Designing a minibinder against an anti-anti-sigma factor

This site on a gammaproteobacterial anti-anti-sigma factor poses a problem of mixed chemistry. Its largely helical surface sets leucines and isoleucines among polar side chains and exposed backbone, so a binder has to cover the greasy parts while compensating any polar groups it takes away from water.

Target sequence: MRIRATEPFESADKSDKTPRENVMSHTALKLNLDGELSIREISTLHARLMDARTSEEPVTLDGEHVVRVDTPGLQLLASFVSERASCGRQTSWSAASAALRDGARLLGLESLLALDSLQTDSETH

Starting binder, 92 residues: SKKSFIKESKKILKKSSKITKQWYKLIKGIKKGTKSEKDFKKPSKKLQKLIKKNAKNIFKVYEGVYNSPDLYEKAVEILGEPGIEEFSPMNN

Backbone model:
Amino acid sequence: MRIRATEPFESADKSDKTPRENVMSHTALKLNLDGELSIREISTLHARLMDARTSEEPVTLDGEHVVRVDTPGLQLLASFVSERASCGRQTSWSAASAALRDGARLLGLESLLALDSLQTDSETH
Amino acid sequence: SKKSFIKESKKILKKSSKITKQWYKLIKGIKKGTKSEKDFKKPSKKLQKLIKKNAKNIFKVYEGVYNSPDLYEKAVEILGEPGIEEFSPMNN
């Protein structure tokens, strides 16, 4: 009852140490991409992206385990990222394999896939 | 109607294939030494605009492909050309 919202008192000892917050309630949605981003696996890729397509939360893609890509796979993924961006929704990458980055570069899709920010972080060449 | 959806999906897949084939020609030019990465600046912007313009349609088509084996088979026929595998420059 006496909680004044802006007054932090220093009675630090009462406590019970504990309440470490359960940070699992963070807001980012993570999608793991694996194997092939390709026409052969296009149904799997589509299903994985569908859950996050309209999410208002930021979406983080993890492409560390992508071993093969082709044009339909990368175009579907670029369409996902581009559509979210047109609605002001953030999509980013936590990791991307060399196969994913090389295919995206060869097809001119790095910018549409938002891979530019990851390239600045981890690998330069 | 199911027939109309399949017809529209084929049109969208053919448009995506046309963009892909243009890009493959540019990549072949780089491998032959007749093009360089500088030659891709304007085409890359065009490709990006075309993908942005088609983003919702592409996703809708693949929703249909997900639910229809017949449409999946057409998508493989139209877009599964072996050209992307020939991109691997390290296979020699």

The structures are computed, and the effect of each edit is read from a prediction of the interface, with nothing measured.

The starting binder lays helix 2 along the site, flanked by contacts from helix 1, helix 3 and the following loop. Each design edits the binder in the best design so far and is compared with it.

1. With T20F/P89H, predicted binding is improved. Binder Thr20, in helix 1, touches target Thr71 and hydrogen-bonds to Gln75. Phenylalanine gives up that bond but keeps Thr71 and reaches Leu107, while binder Ile58 comes against target Gln75. Loop position 89 makes no consistent contact before or after, so added nonpolar burial at 20 is the likelier cause, though the edits are not separated. Both are carried forward.

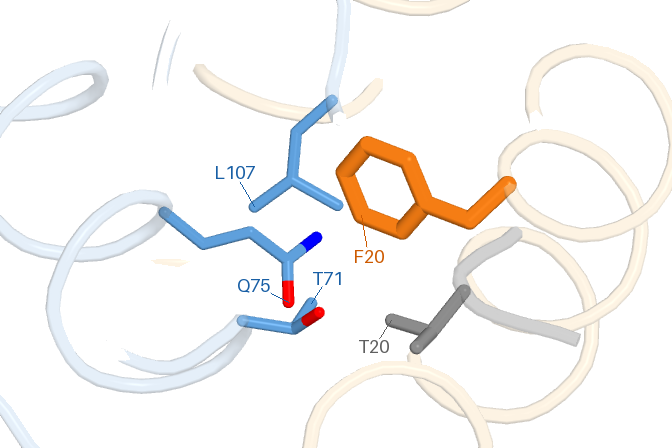
T20F beside target Thr71, Gln75 and Leu107, with the old side chain gray, the new one orange and target residues blue. Here and below, any dashes link polar atoms that lie close in one sampled model; the discussion ignores those that don't recur across predictions.

2. A55L/Y66N is predicted to bind much more weakly. Beforehand, these helix 2 residues meet target Ser79 and His46, respectively; afterwards the binder cannot be placed reliably. Leucine may be too bulky for a close approach between helices, but the asparagine could also contribute.

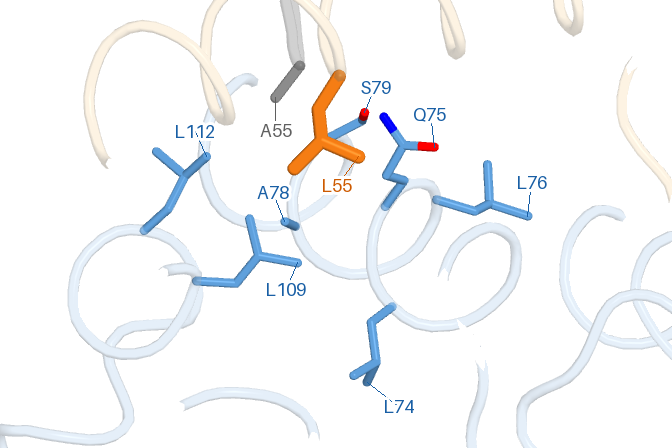
A55L, overlaid on the earlier pose, near target Gln75, Ala78, Ser79 and Leu112.

3. Y62R scores far below the best design so far. Binder Tyr62, in helix 2, rests against target Ile42 and Leu76, and the arginine variant has no well-defined binding mode. A charged group is probably a poor substitute for a ring among these aliphatic side chains.

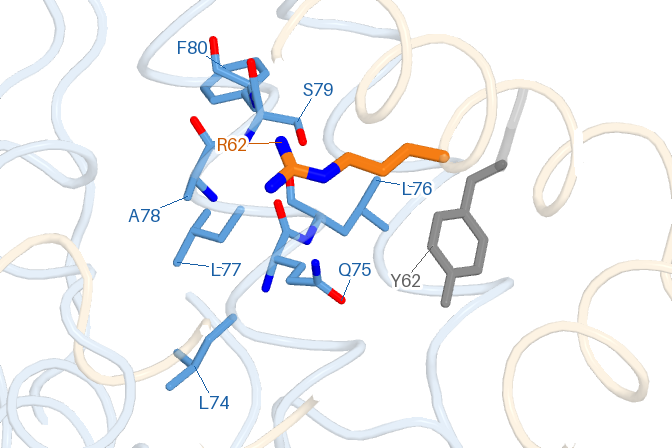
Y62R, overlaid on the earlier pose, with target Gln75, Leu76, Ser79 and Phe80.

4. With F59I/Y62G, the modelled interaction gets weaker. Binder Phe59, also in helix 2, normally sits among target His46, Leu49, Met50, Arg53, Leu76 and Phe80. Removing its ring along with that of Tyr62 leaves the docking uncertain, presumably through lost hydrophobic surface. The contacts do not explain why this costs less than Y62R alone.

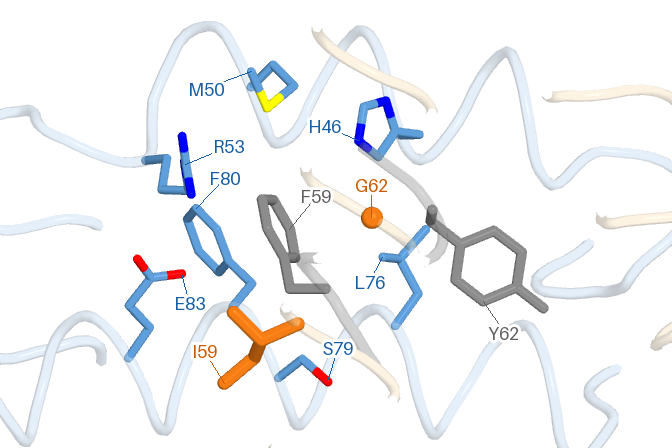
F59I/Y62G, overlaid on the earlier pose, facing target His46, Met50, Leu76 and Phe80.

5. F59K sharply reduces predicted binding. The phenylalanine's seat in that largely hydrophobic pocket gives way to a complex with no dependable geometry. Lysine has the length to enter, but it lacks a flat face and would probably have to bury its charge.

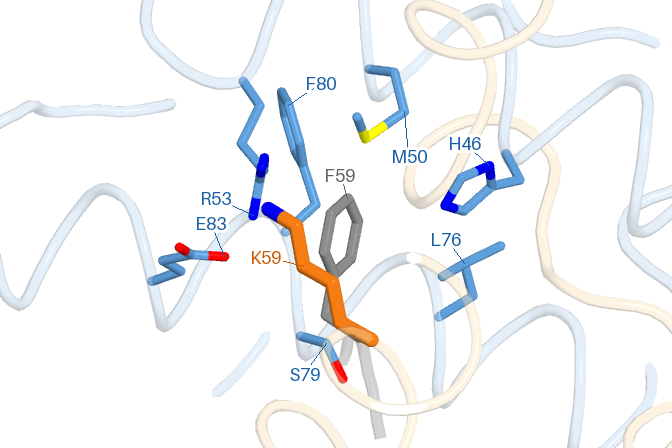
F59K, overlaid on the earlier pose, with target Met50, Arg53, Leu76 and Phe80.

6. I58Q makes the modelled interaction much weaker. Binder Ile58, in helix 2, lies against target Gln75, whereas the variant's placement is unresolved. Although its partner is polar, isoleucine may supply a compact nonpolar surface that a flexible amide cannot replace.

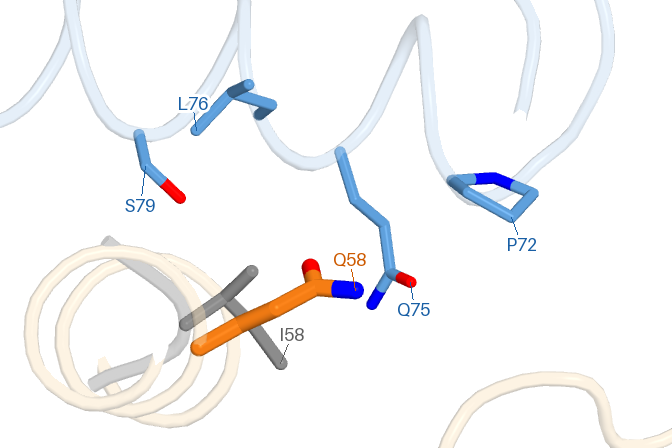
I58Q, overlaid on the earlier pose, near target Pro72, Gln75, Leu76 and Ser79.

7. K31I/F59Y is predicted to bind far more weakly. Binder Lys31, in helix 1, has no regular partner on the target, Phe59 occupies its pocket, and the variant gives no trustworthy contacts. It is tempting to blame the new hydroxyl, but exchanging a lysine for isoleucine could disturb the binder itself, and this pair cannot distinguish the two.

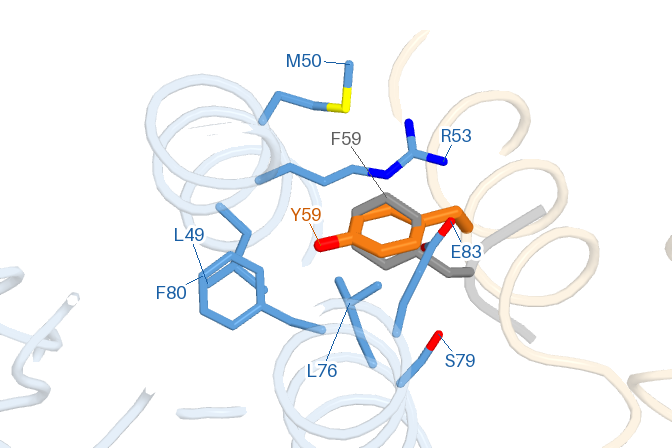
F59Y with target Leu49, Met50, Arg53, Leu76 and Phe80.

8. S44Q scores above the best design so far, which is still design 1. Binder Ser44, in helix 2, makes no lasting contact. The longer glutamine hydrogen-bonds to the backbone of target Arg105 and Leu106 and lies against Leu107 and Gly108, while binder Ile51 gains target Ser79. The amide appears to satisfy backbone groups exposed near the end of a target helix. The edit is kept.

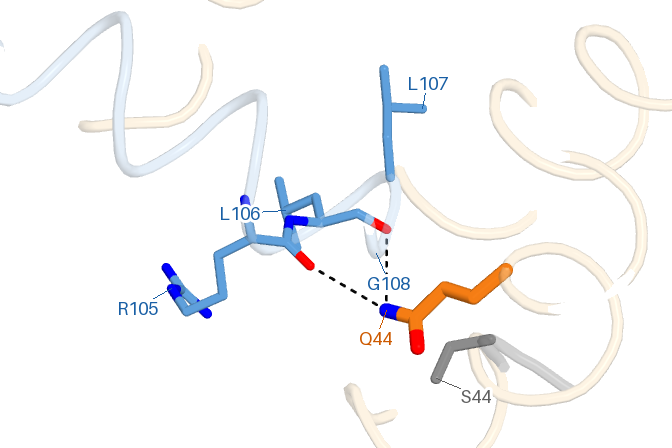
S44Q, with the earlier binder superposed on the new pose, beside target Arg105, Leu106, Leu107 and Gly108.

9. For K56Y/Y62M, predicted binding is greatly reduced. Position 56, in helix 2, touches target Glu83 with either side chain. Binder Tyr62 by now contacts target Ile39, Ile42, Pro72 and Leu76 and hydrogen-bonds to Gln75; methionine retains only Leu76. Binder Tyr72 also loses target Ile39. The losses point toward position 62 without isolating it.

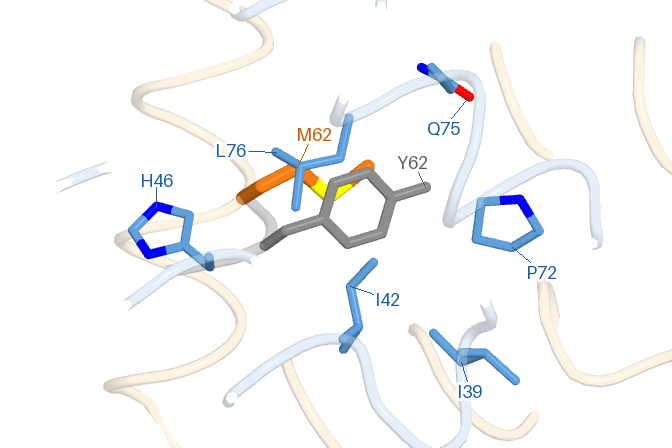
Y62M among target Ile39, Ile42, Pro72, Gln75 and Leu76.

10. I51M is predicted to bind more weakly. Binder Ile51, in helix 2, fits among target Gln75, Ala78, Ser79, Leu109 and Leu112. Methionine loses Leu109, and contacts gained elsewhere with target His46, Ile39 and Val69 do not compensate. Branched shape seems to matter as well as hydrophobicity.

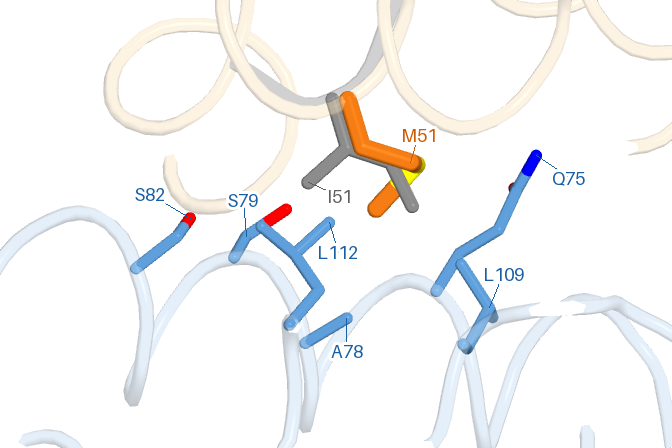
I51M with target Gln75, Ala78, Ser79, Leu109 and Leu112.

11. Q44I weakens the modelled interaction substantially. Isoleucine's side chain cannot make glutamine's hydrogen bonds and finds no stable contact. Binder Glu37 also loses its salt bridge to target Arg105, and binder Phe40 and Leu47 part from target Leu106 and Leu109. The glutamine may therefore hold this whole stretch of helix 2 in place.

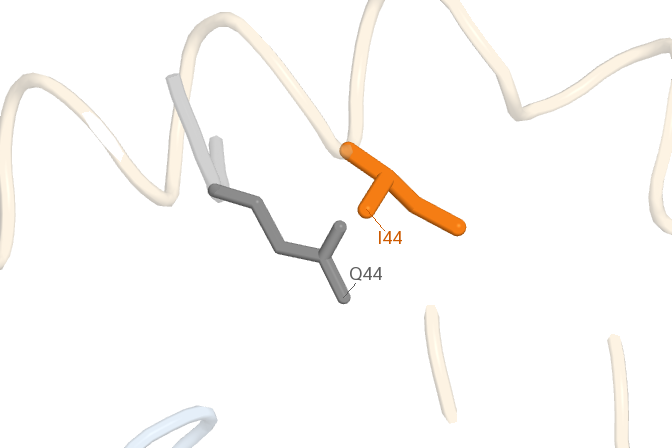
Q44I, with the earlier binder superposed on the new pose and no target residue near enough to draw.

12. E85I is predicted to bind much more tightly. Binder Glu85, in the loop before strand 1, only grazes target Asp70, whereas Ile85 hydrogen-bonds to target Thr71, main chain to main chain. The backbone of binder Gly83 also bonds to Thr71, binder Trp23 bonds to the backbone of target Leu106, and binder Phe20 reaches target Gln75. The side chain's role looks indirect: removing a negative charge near Asp70 and adding a residue that favors extended backbone may let the loop settle. The edit is carried forward.

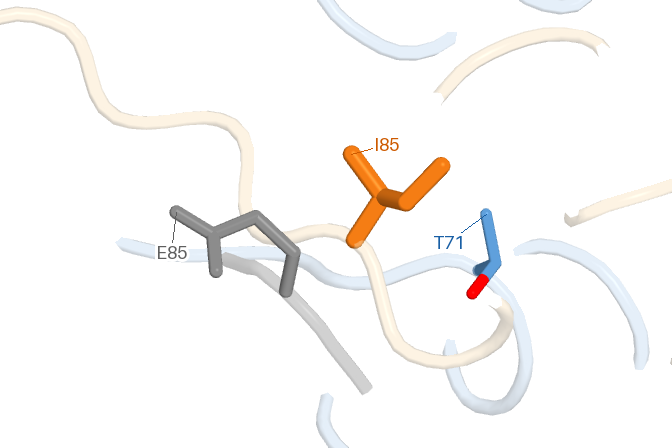
E85I next to target Thr71.

13. E63R leaves predicted binding essentially unchanged. Both residues touch target His46 from helix 2; the variant adds a backbone hydrogen bond there, and binder Ile85 nestles against target Thr71. Tolerance of the reversal suggests that charge matters little at 63. The edit is not kept.

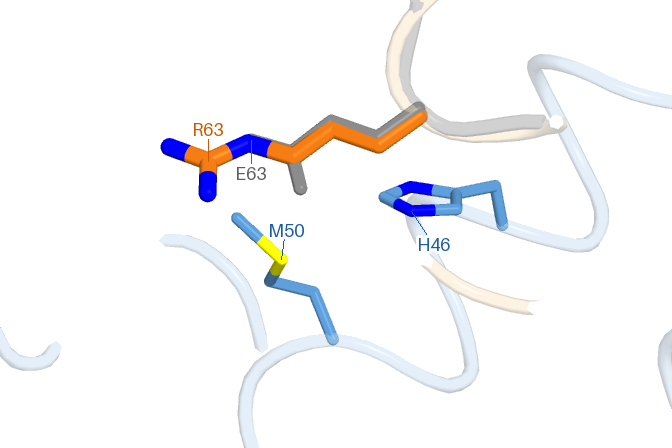
E63R near target His46 and Met50.

14. K56Q/F59Y scores about level with the best design so far. Binder Gln56 still meets target Glu83, and Tyr59 keeps target His46, Leu49, Arg53 and Leu76 while losing Met50 and Phe80. Tyrosine can thus be accommodated, so the drop in design 7 may reflect K31I or the earlier background. Neither edit is retained.

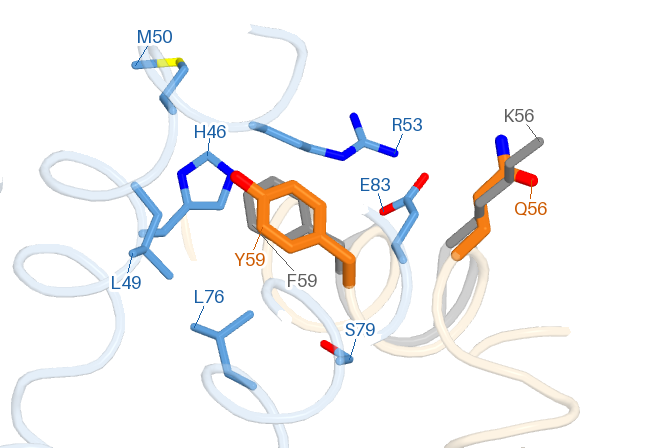
K56Q/F59Y with target His46, Leu49, Met50, Arg53, Leu76 and Glu83.

15. With Y62F/I84L, the modelled interaction gets far weaker. Binder Phe62 keeps target Ile42, Pro72 and Leu76 but lacks the hydroxyl that bonds to Gln75. In the loop, Leu84 keeps target Ile39 and Pro72 but loses Asp70. Binder Trp23 also loses its bond to target Leu106, and binder Leu79 leaves Pro72. Either of these conservative edits, or both, could be responsible.

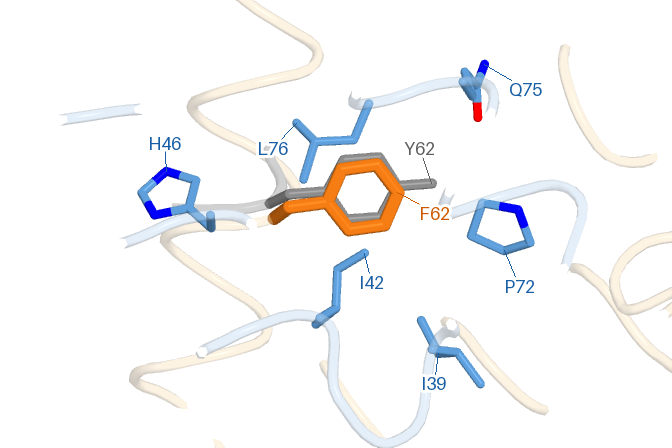
Y62F among target Ile42, Pro72, Gln75 and Leu76.

16. Y66A improves predicted binding. Binder Tyr66, late in helix 2, touches only target Ser43, while alanine meets Ile42, Ser43 and His46, and binder Tyr62 adds close contact with target Gln75. The small side chain probably lets the helices approach more closely. The edit is kept.

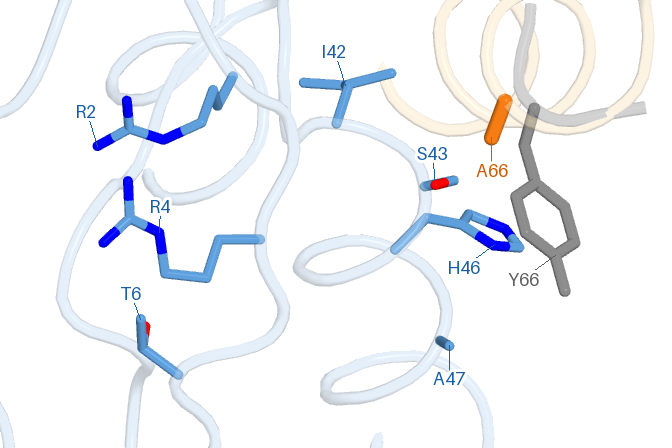
Y66A beside target Ile42, Ser43, His46 and Ala47.

Design 16 is the best overall. It carries T20F/S44Q/Y66A/E85I/P89H, has a confidently modelled interface and is predicted to bind much more tightly than the start.

Final binder: SKKSFIKESKKILKKSSKIFKQWYKLIKGIKKGTKSEKDFKKPQKKLQKLIKKNAKNIFKVYEGVANSPDLYEKAVEILGEPGIIEFSHMNN

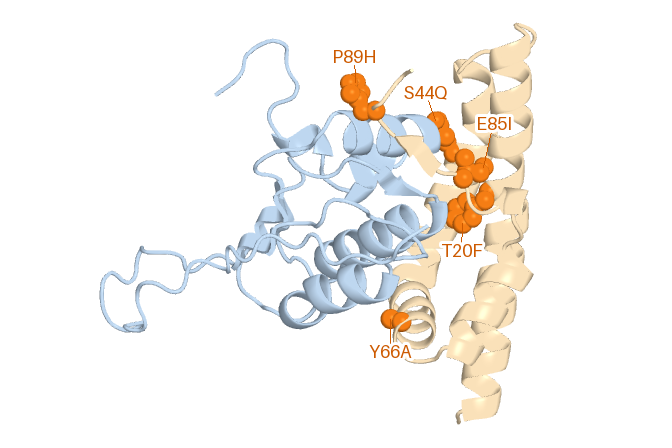
The final complex, with the target pale blue, the binder pale orange and side chains that differ from the start as orange spheres.

For this target, the predictions favor a binder whose helix 2 presents a well-fitted hydrophobic face: isoleucines at 51 and 58, an aromatic ring at 59 in the pocket around target Leu49 and Leu76, and tyrosine at 62, where it can also bond to target Gln75. They prefer alanine at 66 and possibly at 55. Phenylalanine looks useful at 20, though it appears only in a paired edit, and position 63 accepts either charge.

Around that face, they favor hydrogen bonds to the target's backbone. Glutamine at 44 reaches target Arg105 and Leu106, and with isoleucine at 85 the binder's main chain pairs with target Thr71, alongside a similar pairing between binder Phe87 and target Val69. They argue against positive charge at 59 or 62, a polar residue at 58, methionine at 51, a nonpolar residue at 44 and glutamate at 85, and they counsel caution with even conservative edits made together at 62 and 84.